The target was a bacterial molybdopterin-guanine dinucleotide biosynthesis protein A-like protein.

Target sequence: MLKDITSVQPLENYQLHLKFEDNQEGVVDISQLIEFTGIFAPLQDLTYFNQVKLNPEWGTIYWENGADLDPDVLYCIVTNQIISTYEKASFR

Starting minibinder sequence: QELNPKNFLPQVRVFYLRIGDRFFRSRLTAVREGGELYAVVFKELVEDVSKVKPENVVEEGDLEKVAQEFLKLYQ

Modelled complex:
């Protein structure tokens, strides 16, 4: 049930158009999902935000500074689905 | 178990998880829910193991340690 991202295209503001390996697609407003703090602080600059890259080996999107986002979470947001867990590692 | 996408934190750790003779292409992410911080793993069986790079393998017995190190990002 991994849902790899196969295409990412920056749109206006903090929106990304994403396509997944099962041909689902949609637009996500990243500013509604993250805070621009820590490793994500540079993403507030739209010029930097728009340099998002696709990792085709792992189906993830990332920025040069190491910020990344979980494709399975993004998939559930795009498709308006609840996440079904496979294994919970509860570590505090 | 069902989890709300809004409770997930953004970073992801990718790896191949080895359980016995099987490998699972895996993504680990953090959840903060009700003040609780924990890691969850999404995984999928690898059918063609020739694609598994040894440097990306996490042994099943090491998963807890990998998860605890990952969660330090949020502590």
């Amino acid at each position: 049930m991994l849902k790899d991202i196969t295409s990412v295209q920056p749109l206006e503001n903090y929106q990304l158009h994403l396509k997944f390996e099962d041909n689902q697609e949609g637009v996500v407003d990243i500013s509604q999902l993250i805070e621009f703090t820590g490793i994500f602080a540079p993403l507030q600059d739209l010029t930097y935000f728009n340099q998002v890259k696709l990792n085709p080996e792992w189906g993830t999107i990332y920025w040069e500074n190491g910020a990344d986002l979980d494709p399975d979470v993004l998939y559930c947001i795009v498709t308006n689905q609840i996440i079904s867990t496979y294994e919970k590692a509860s570590f505090r | 178990q069902e989890l709300n996408p809004k409770n997930f934190l953004p970073q992801v750790r990718v790896f191949y998880l080895r359980i016995g003779d099987r490998f699972f292409r895996s993504r680990l992410t953090a959840v903060r829910e009700g003040g609780e911080l924990y890691a969850v793993v999404f995984k999928e069986l690898v059918e063609d193991v020739s694609k598994v790079k040894p440097e990306n393998v996490v042994e099943e017995g090491d998963l807890e340690k990998v998860a605890q190190e990952f969660l330090k990002l949020y502590q």

All structures and changes in binding described here were computed, not measured.

The first variant combined Ala67Met and Gln75Glu, and it ranked lower than the starting design. In the binder's helix, Ala67 had rested against the target's Phe91, whereas the longer methionine only grazed target Ala89. Terminal Glu75 lost glutamine's faint contact with target Arg92. Methionine may have fitted poorly beside the aromatic ring, and the starting design remained the current lead.

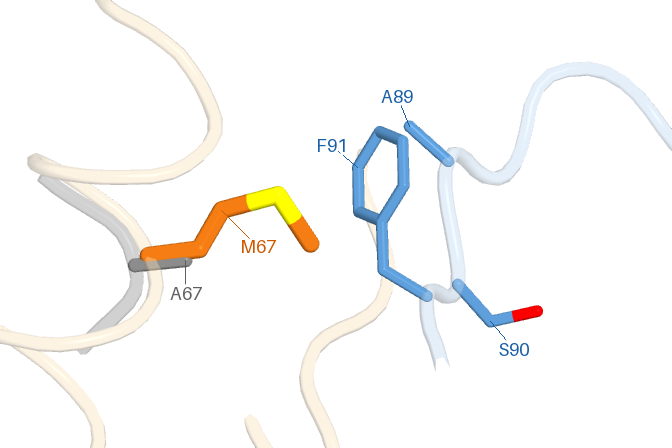
Ala67Met is shown near target Ala89, Ser90 and Phe91, with the old side chain in gray, the new one in orange and target residues in blue. Here and below, any dashes link polar atoms that lie close in one sampled model; some don't hold up in repeat predictions, and the text doesn't count them.

Val14His with Val40Ile was predicted to improve binding. On the binder's second strand, histidine kept valine's contact with target Trp58 and also reached Thr60. On the fourth, Ile40 packed against target Lys88, where valine had only brushed Glu87. Both larger side chains plausibly covered more surface, although their contributions could not be separated. This variant became the current lead.

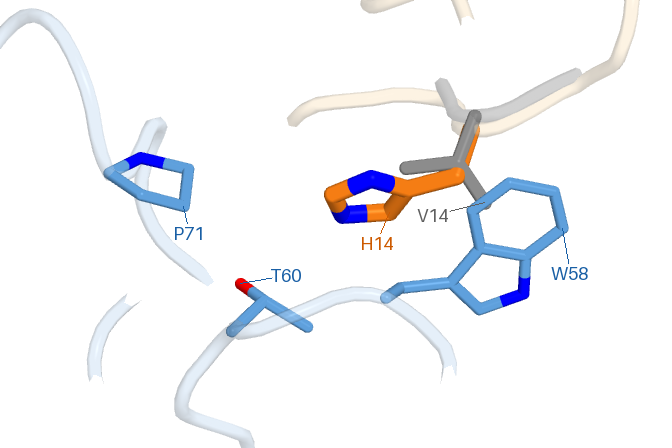
Val14His is shown with target Trp58, Thr60 and Pro71.

The predicted effect of Glu2Asn with Lys43Met was strongly negative. Asn2 preserved the first strand's contact with target Ile82. Met43 packed against target Glu87 and Lys88 and made a backbone hydrogen bond to Glu87, which lysine had scarcely touched in the current lead. Removing a positive charge near that glutamate, or losing binder Gln11's hydrogen bonds to target Gly66 and Asp68, may have outweighed these gains.

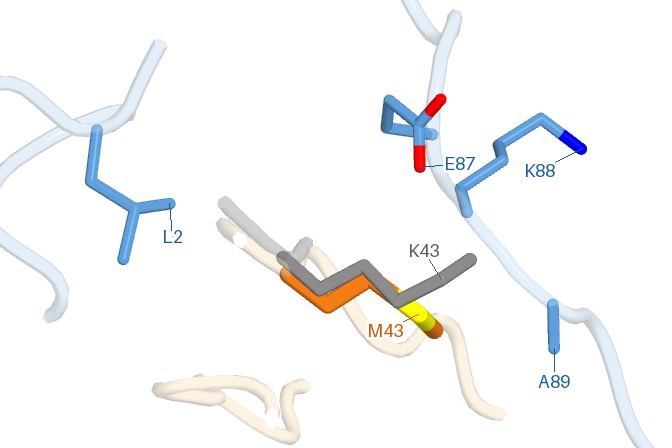
Lys43Met is shown with target Leu2, Glu87, Lys88 and Ala89.

A variant carrying His14Met and Tyr16Arg was expected to be a much weaker binder. Both second-strand positions still touched target Trp58, Met14 retained Thr60, and Arg16 added a salt bridge to target Glu57. Flexible chains may have suited this surface less well than rings, but the contacts at these positions did not explain so large a decline.

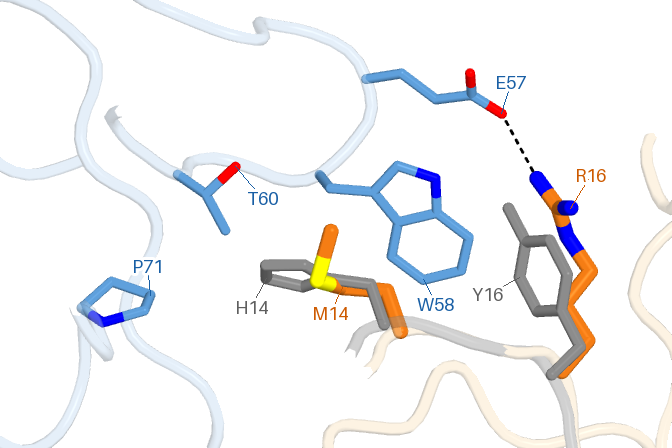
His14Met and Tyr16Arg are shown with target Glu57, Trp58, Thr60 and Pro71.

Thr29Lys and Ala30Pro, neighbors on the third strand, were together favored by the calculation. Threonine had simply packed against target Asp70, while lysine reached both Asp70 and Asp72 and formed salt bridges with them. Position 30 had no lasting target contact before or after. Charge complementarity was the likeliest explanation, though proline could have helped by stiffening the backbone. Both substitutions joined His14 and Ile40 in the current lead.

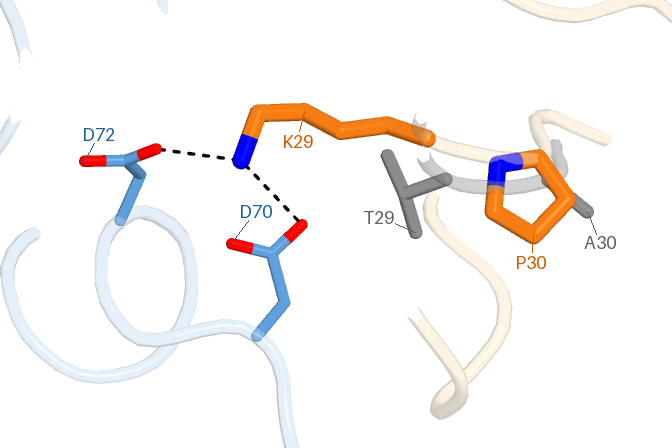
Thr29Lys and Ala30Pro are shown with target Asp70 and Asp72.

Val41Ala with Ala67Ser was predicted to impair binding. Fourth-strand position 41 lay only lightly against target Glu87 and Ala89 with either side chain, and Ser67 gained a contact with target Phe91 that alanine lacked in the current lead. The contacts offered no explanation, although alanine generally supports a strand less well than valine does.

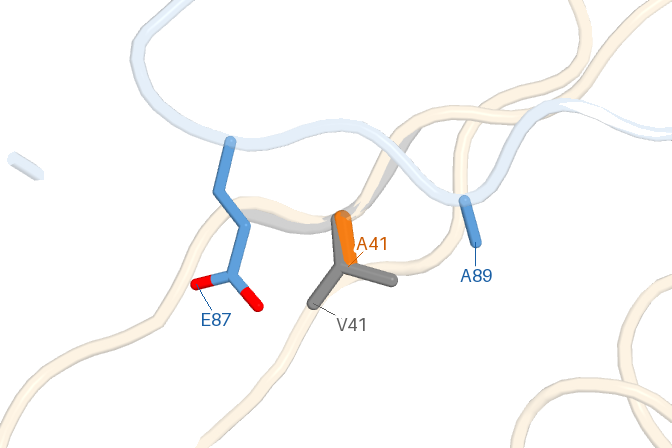
Val41Ala is shown with target Glu87 and Ala89.

The variant with Leu37Phe and Tyr38Phe ranked far lower than the current lead. These fourth-strand residues had only skimmed the target's tail, Leu37 at Arg92 and Tyr38 at Ser90 and Phe91, and the phenylalanines made similarly faint contacts. Any cost of the added bulk or the missing hydroxyl may have arisen within the binder itself.

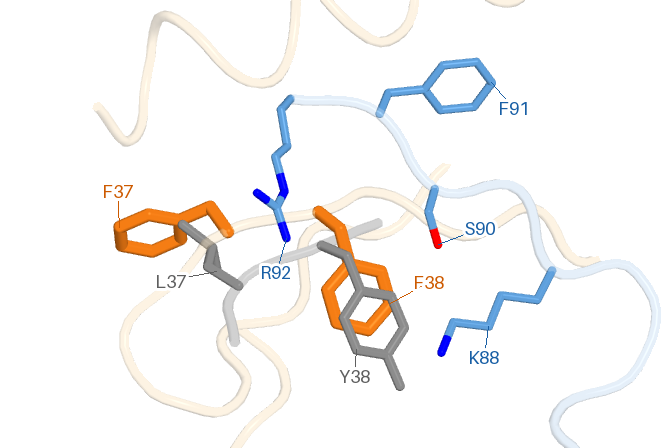
Leu37Phe and Tyr38Phe are shown with target Lys88, Ser90, Phe91 and Arg92.

Paired instead with Ile40Thr, Leu37Phe was again strongly disfavored by the calculation. Phe37 just reached target Phe91. The smaller, polar Thr40 exchanged isoleucine's packing, now against target Thr85, for a hydrogen bond to the backbone of Ala89. Binder Lys29 and Phe42 also stopped packing against target Asp72, suggesting that the disturbance spread beyond the substituted positions.

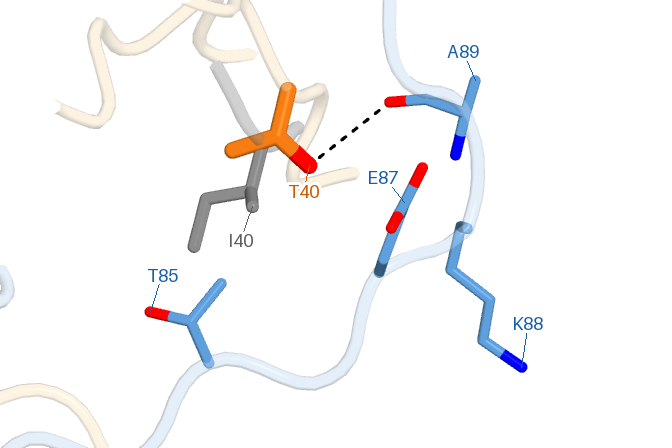
Ile40Thr is shown with target Thr85, Glu87, Lys88 and Ala89.

For Phe15Gln with Gln75His, the predicted effect was essentially neutral. Second-strand position 15 had only a glancing contact with target Trp58 in either form, and position 75 had no persistent contact. Neither side chain appeared to contribute much to the interface, and the current lead was retained.

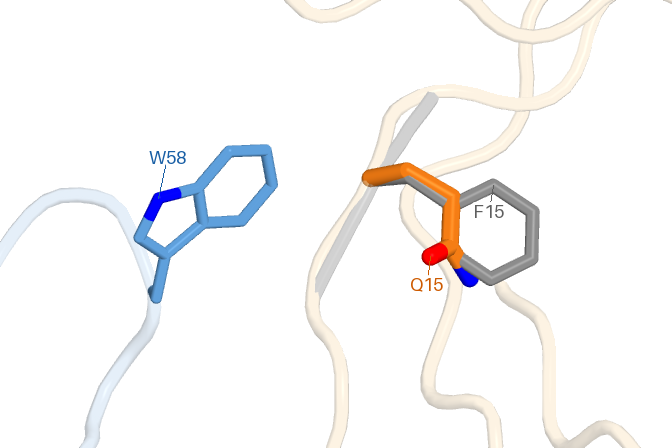
Phe15Gln is shown with target Trp58.

His14Ser and Lys43Gly together were predicted to impair binding severely. In the current lead, His14 lay against target Trp58, Thr60 and Pro71, but the short serine reached only Trp58. Glycine abolished the salt bridge that Lys43 now made with target Glu87 and probably loosened the fourth strand. Either truncation could have caused the decline.

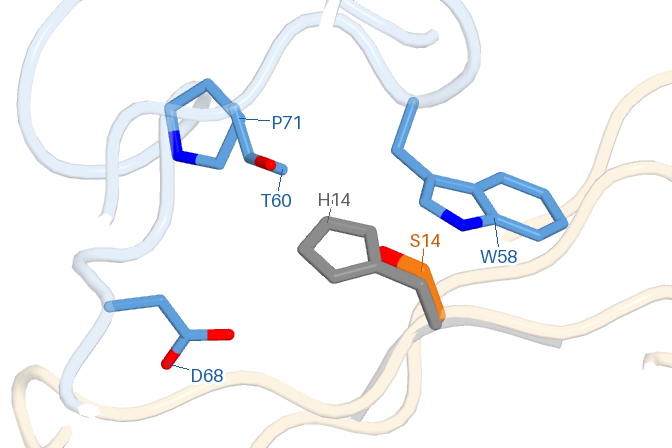
His14Ser is shown with target Trp58, Thr60, Asp68 and Pro71.

Gln1Lys with Arg25Glu gave a variant expected to be a weaker binder. Lys1 kept the backbone pairing with target Thr85, though not glutamine's packing. On the third strand, Glu25 still touched target Leu2 and Trp58, but it lost arginine's hydrogen bond to the Trp58 backbone and placed a negative charge beside Asp4. Turning a salt bridge into a repulsion was the more plausible cause.

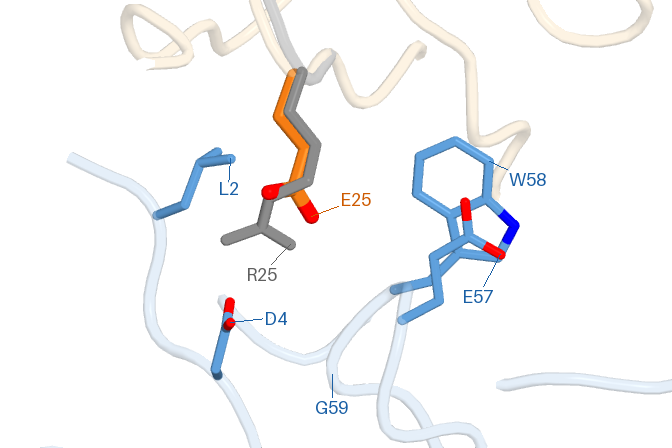
Arg25Glu is shown with target Leu2, Asp4, Glu57, Trp58 and Gly59.

The calculation strongly disfavored Arg27Phe with Leu37Tyr. From the third strand, Arg27 had bridged target Asp4 and Asp72 and hydrogen-bonded to the backbones of Lys3 and Trp58. Phenylalanine, which has neither charge nor donor groups, merely packed against target Leu2 and Trp58. Tyr37 made no lasting contact. Loss of the polar network probably mattered, although earlier variants with a ring at position 37 had also fared badly.

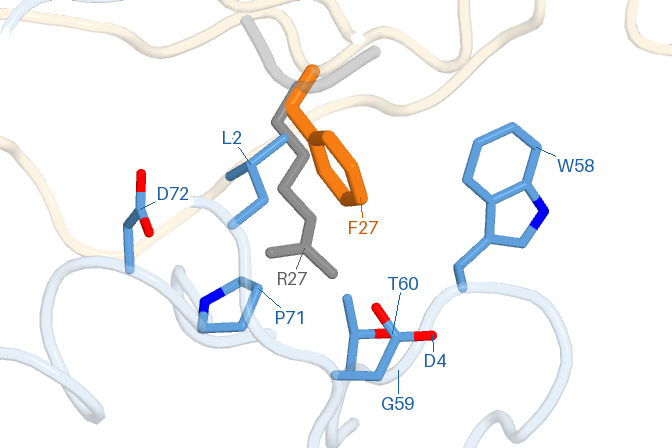
Arg27Phe is shown with target Leu2, Asp4, Trp58, Pro71 and Asp72.

Combining Phe15Leu with Lys29Asn had a large negative predicted effect. Leu15 remained marginal to target Trp58. Asparagine hydrogen-bonded to target Asp70 but no longer reached Asp72, and lysine's salt bridges disappeared. The result suggested that a short, neutral donor was a poor replacement for a positive charge at this acidic patch.

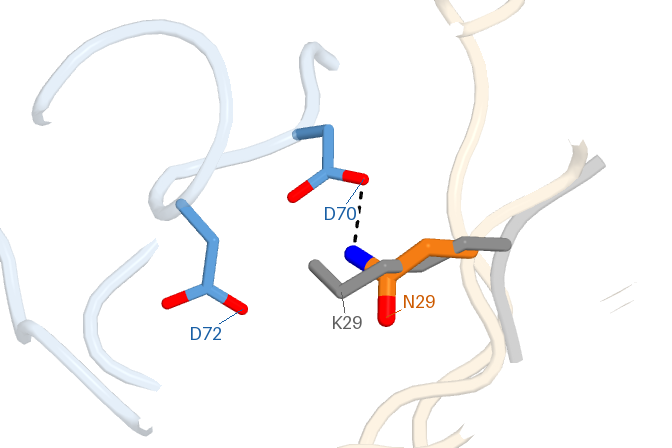
Lys29Asn is shown with target Asp70 and Asp72.

Tyr16Asn with Gln68Leu ranked about level with the current lead and was not carried forward. Asn16 lost tyrosine's hydrogen bond to target Glu57 but still touched Trp58, while binder Lys53 gained a salt bridge to Glu57, perhaps compensating. In the helix, Leu68 brushed target Arg92, where glutamine had made no regular contact. A ring at position 16 therefore seemed dispensable.

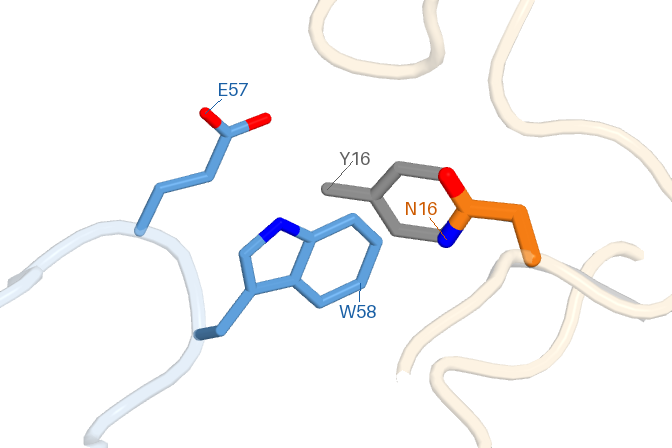
Tyr16Asn is shown with target Glu57 and Trp58.

Phe15Leu with Val41Lys was expected to make a far weaker binder. Position 15 still only grazed target Trp58. Unlike the lightly engaged valine, Lys41 packed against target Leu2 and formed a salt bridge with Glu87. However, the binder shifted, and its first strand lost backbone pairing with target Ile83 and Thr85. The new ion pair apparently did not repay that loss.

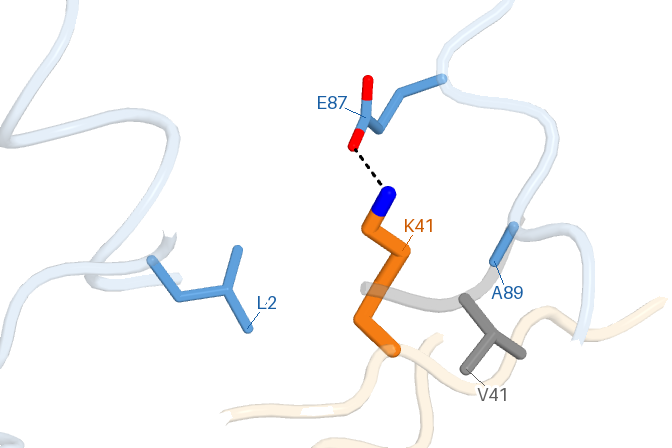
Val41Lys is shown with target Leu2, Glu87 and Ala89.

His14Met together with the reversion Lys29Thr ranked much lower. Methionine retained target Trp58 and Thr60 but missed Pro71, and threonine offered target Asp70 a hydrogen bond in place of the salt bridges to Asp70 and Asp72. This agreed with earlier variants at both positions, without showing which substitution cost more.

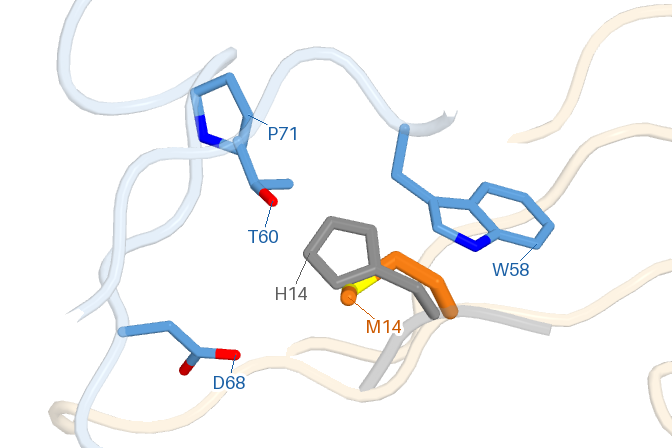
His14Met is shown with target Trp58, Thr60, Asp68 and Pro71.

The predicted effect of Pro10Ser with Tyr38Phe was sharply negative. In the binder loop after the first strand, proline had packed against target Ile34 and Phe40, whereas serine touched only Phe40 and neighboring Gln11 lost that contact. Phe38 settled more closely against target Ser90 and Arg92. Serine probably suited the hydrophobic patch less well, though Tyr38Phe had already appeared in another poorly ranked variant.

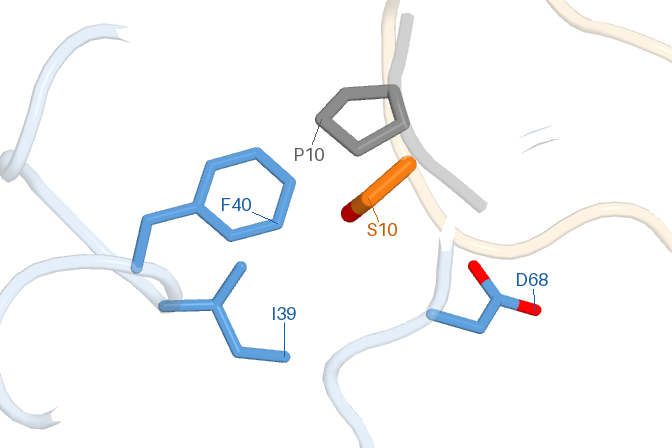
Pro10Ser is shown with target Ile39, Phe40 and Asp68, with the old binder superimposed on the new pose.

Ile40Thr with Leu71Phe was heavily disfavored by the calculation, which could not place this variant on the target with confidence. Ile40 had packed against target Thr85, while Leu71, in the helix, had no persistent target contact. The new contacts could not be assessed, so lost packing at position 40 and crowding within the binder remained only possibilities.

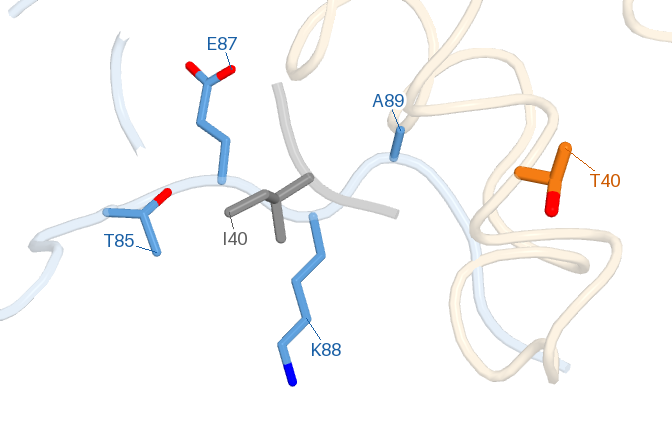
Ile40Thr is shown with target Thr85, Glu87, Lys88 and Ala89, with the variant superimposed on the earlier design's pose.

The best design overall carried Val14His, Thr29Lys, Ala30Pro and Val40Ile. It ranked far higher than the starting design, and its interface was predicted with confidence.

Final minibinder sequence: QELNPKNFLPQVRHFYLRIGDRFFRSRLKPVREGGELYAIVFKELVEDVSKVKPENVVEEGDLEKVAQEFLKLYQ

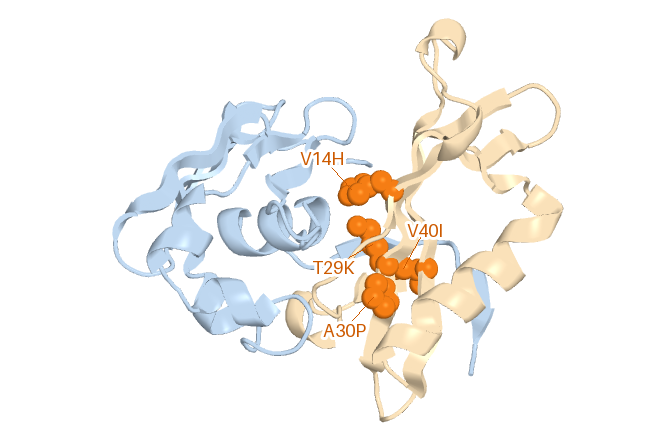
The whole final complex is shown with the target in pale blue, the binder in pale orange and the side chains that differ from the start as orange spheres.

Because substitutions came in pairs, each positional preference remained an inference. Above all, the predictions favored long, positively charged binder side chains facing the target's acidic residues: Arg25 at Asp4, Arg27 between Asp4 and Asp72, Lys29 at Asp70 and Asp72, and Lys43 at Glu87. They also favored close packing, with histidine at position 14 against target Trp58, Thr60 and Pro71, proline at 10 against Ile34 and Phe40, and isoleucine at 40 against Thr85. The binder's first strand contributed backbone pairing with target Ile83 and Thr85, while binder Phe8 and Phe42 packed around Ile83.

The predictions argued against neutralizing or reversing those positive charges, shrinking positions 10, 14 or 40, and introducing methionine at 14 or an aromatic ring at 37. Variants that replaced Tyr38, Val41 or Ala67, or placed leucine at 15, also ranked lower. Positions 16, 68 and 75 tolerated some change, but added salt bridges from positions 16 and 41 were not enough to improve predicted binding.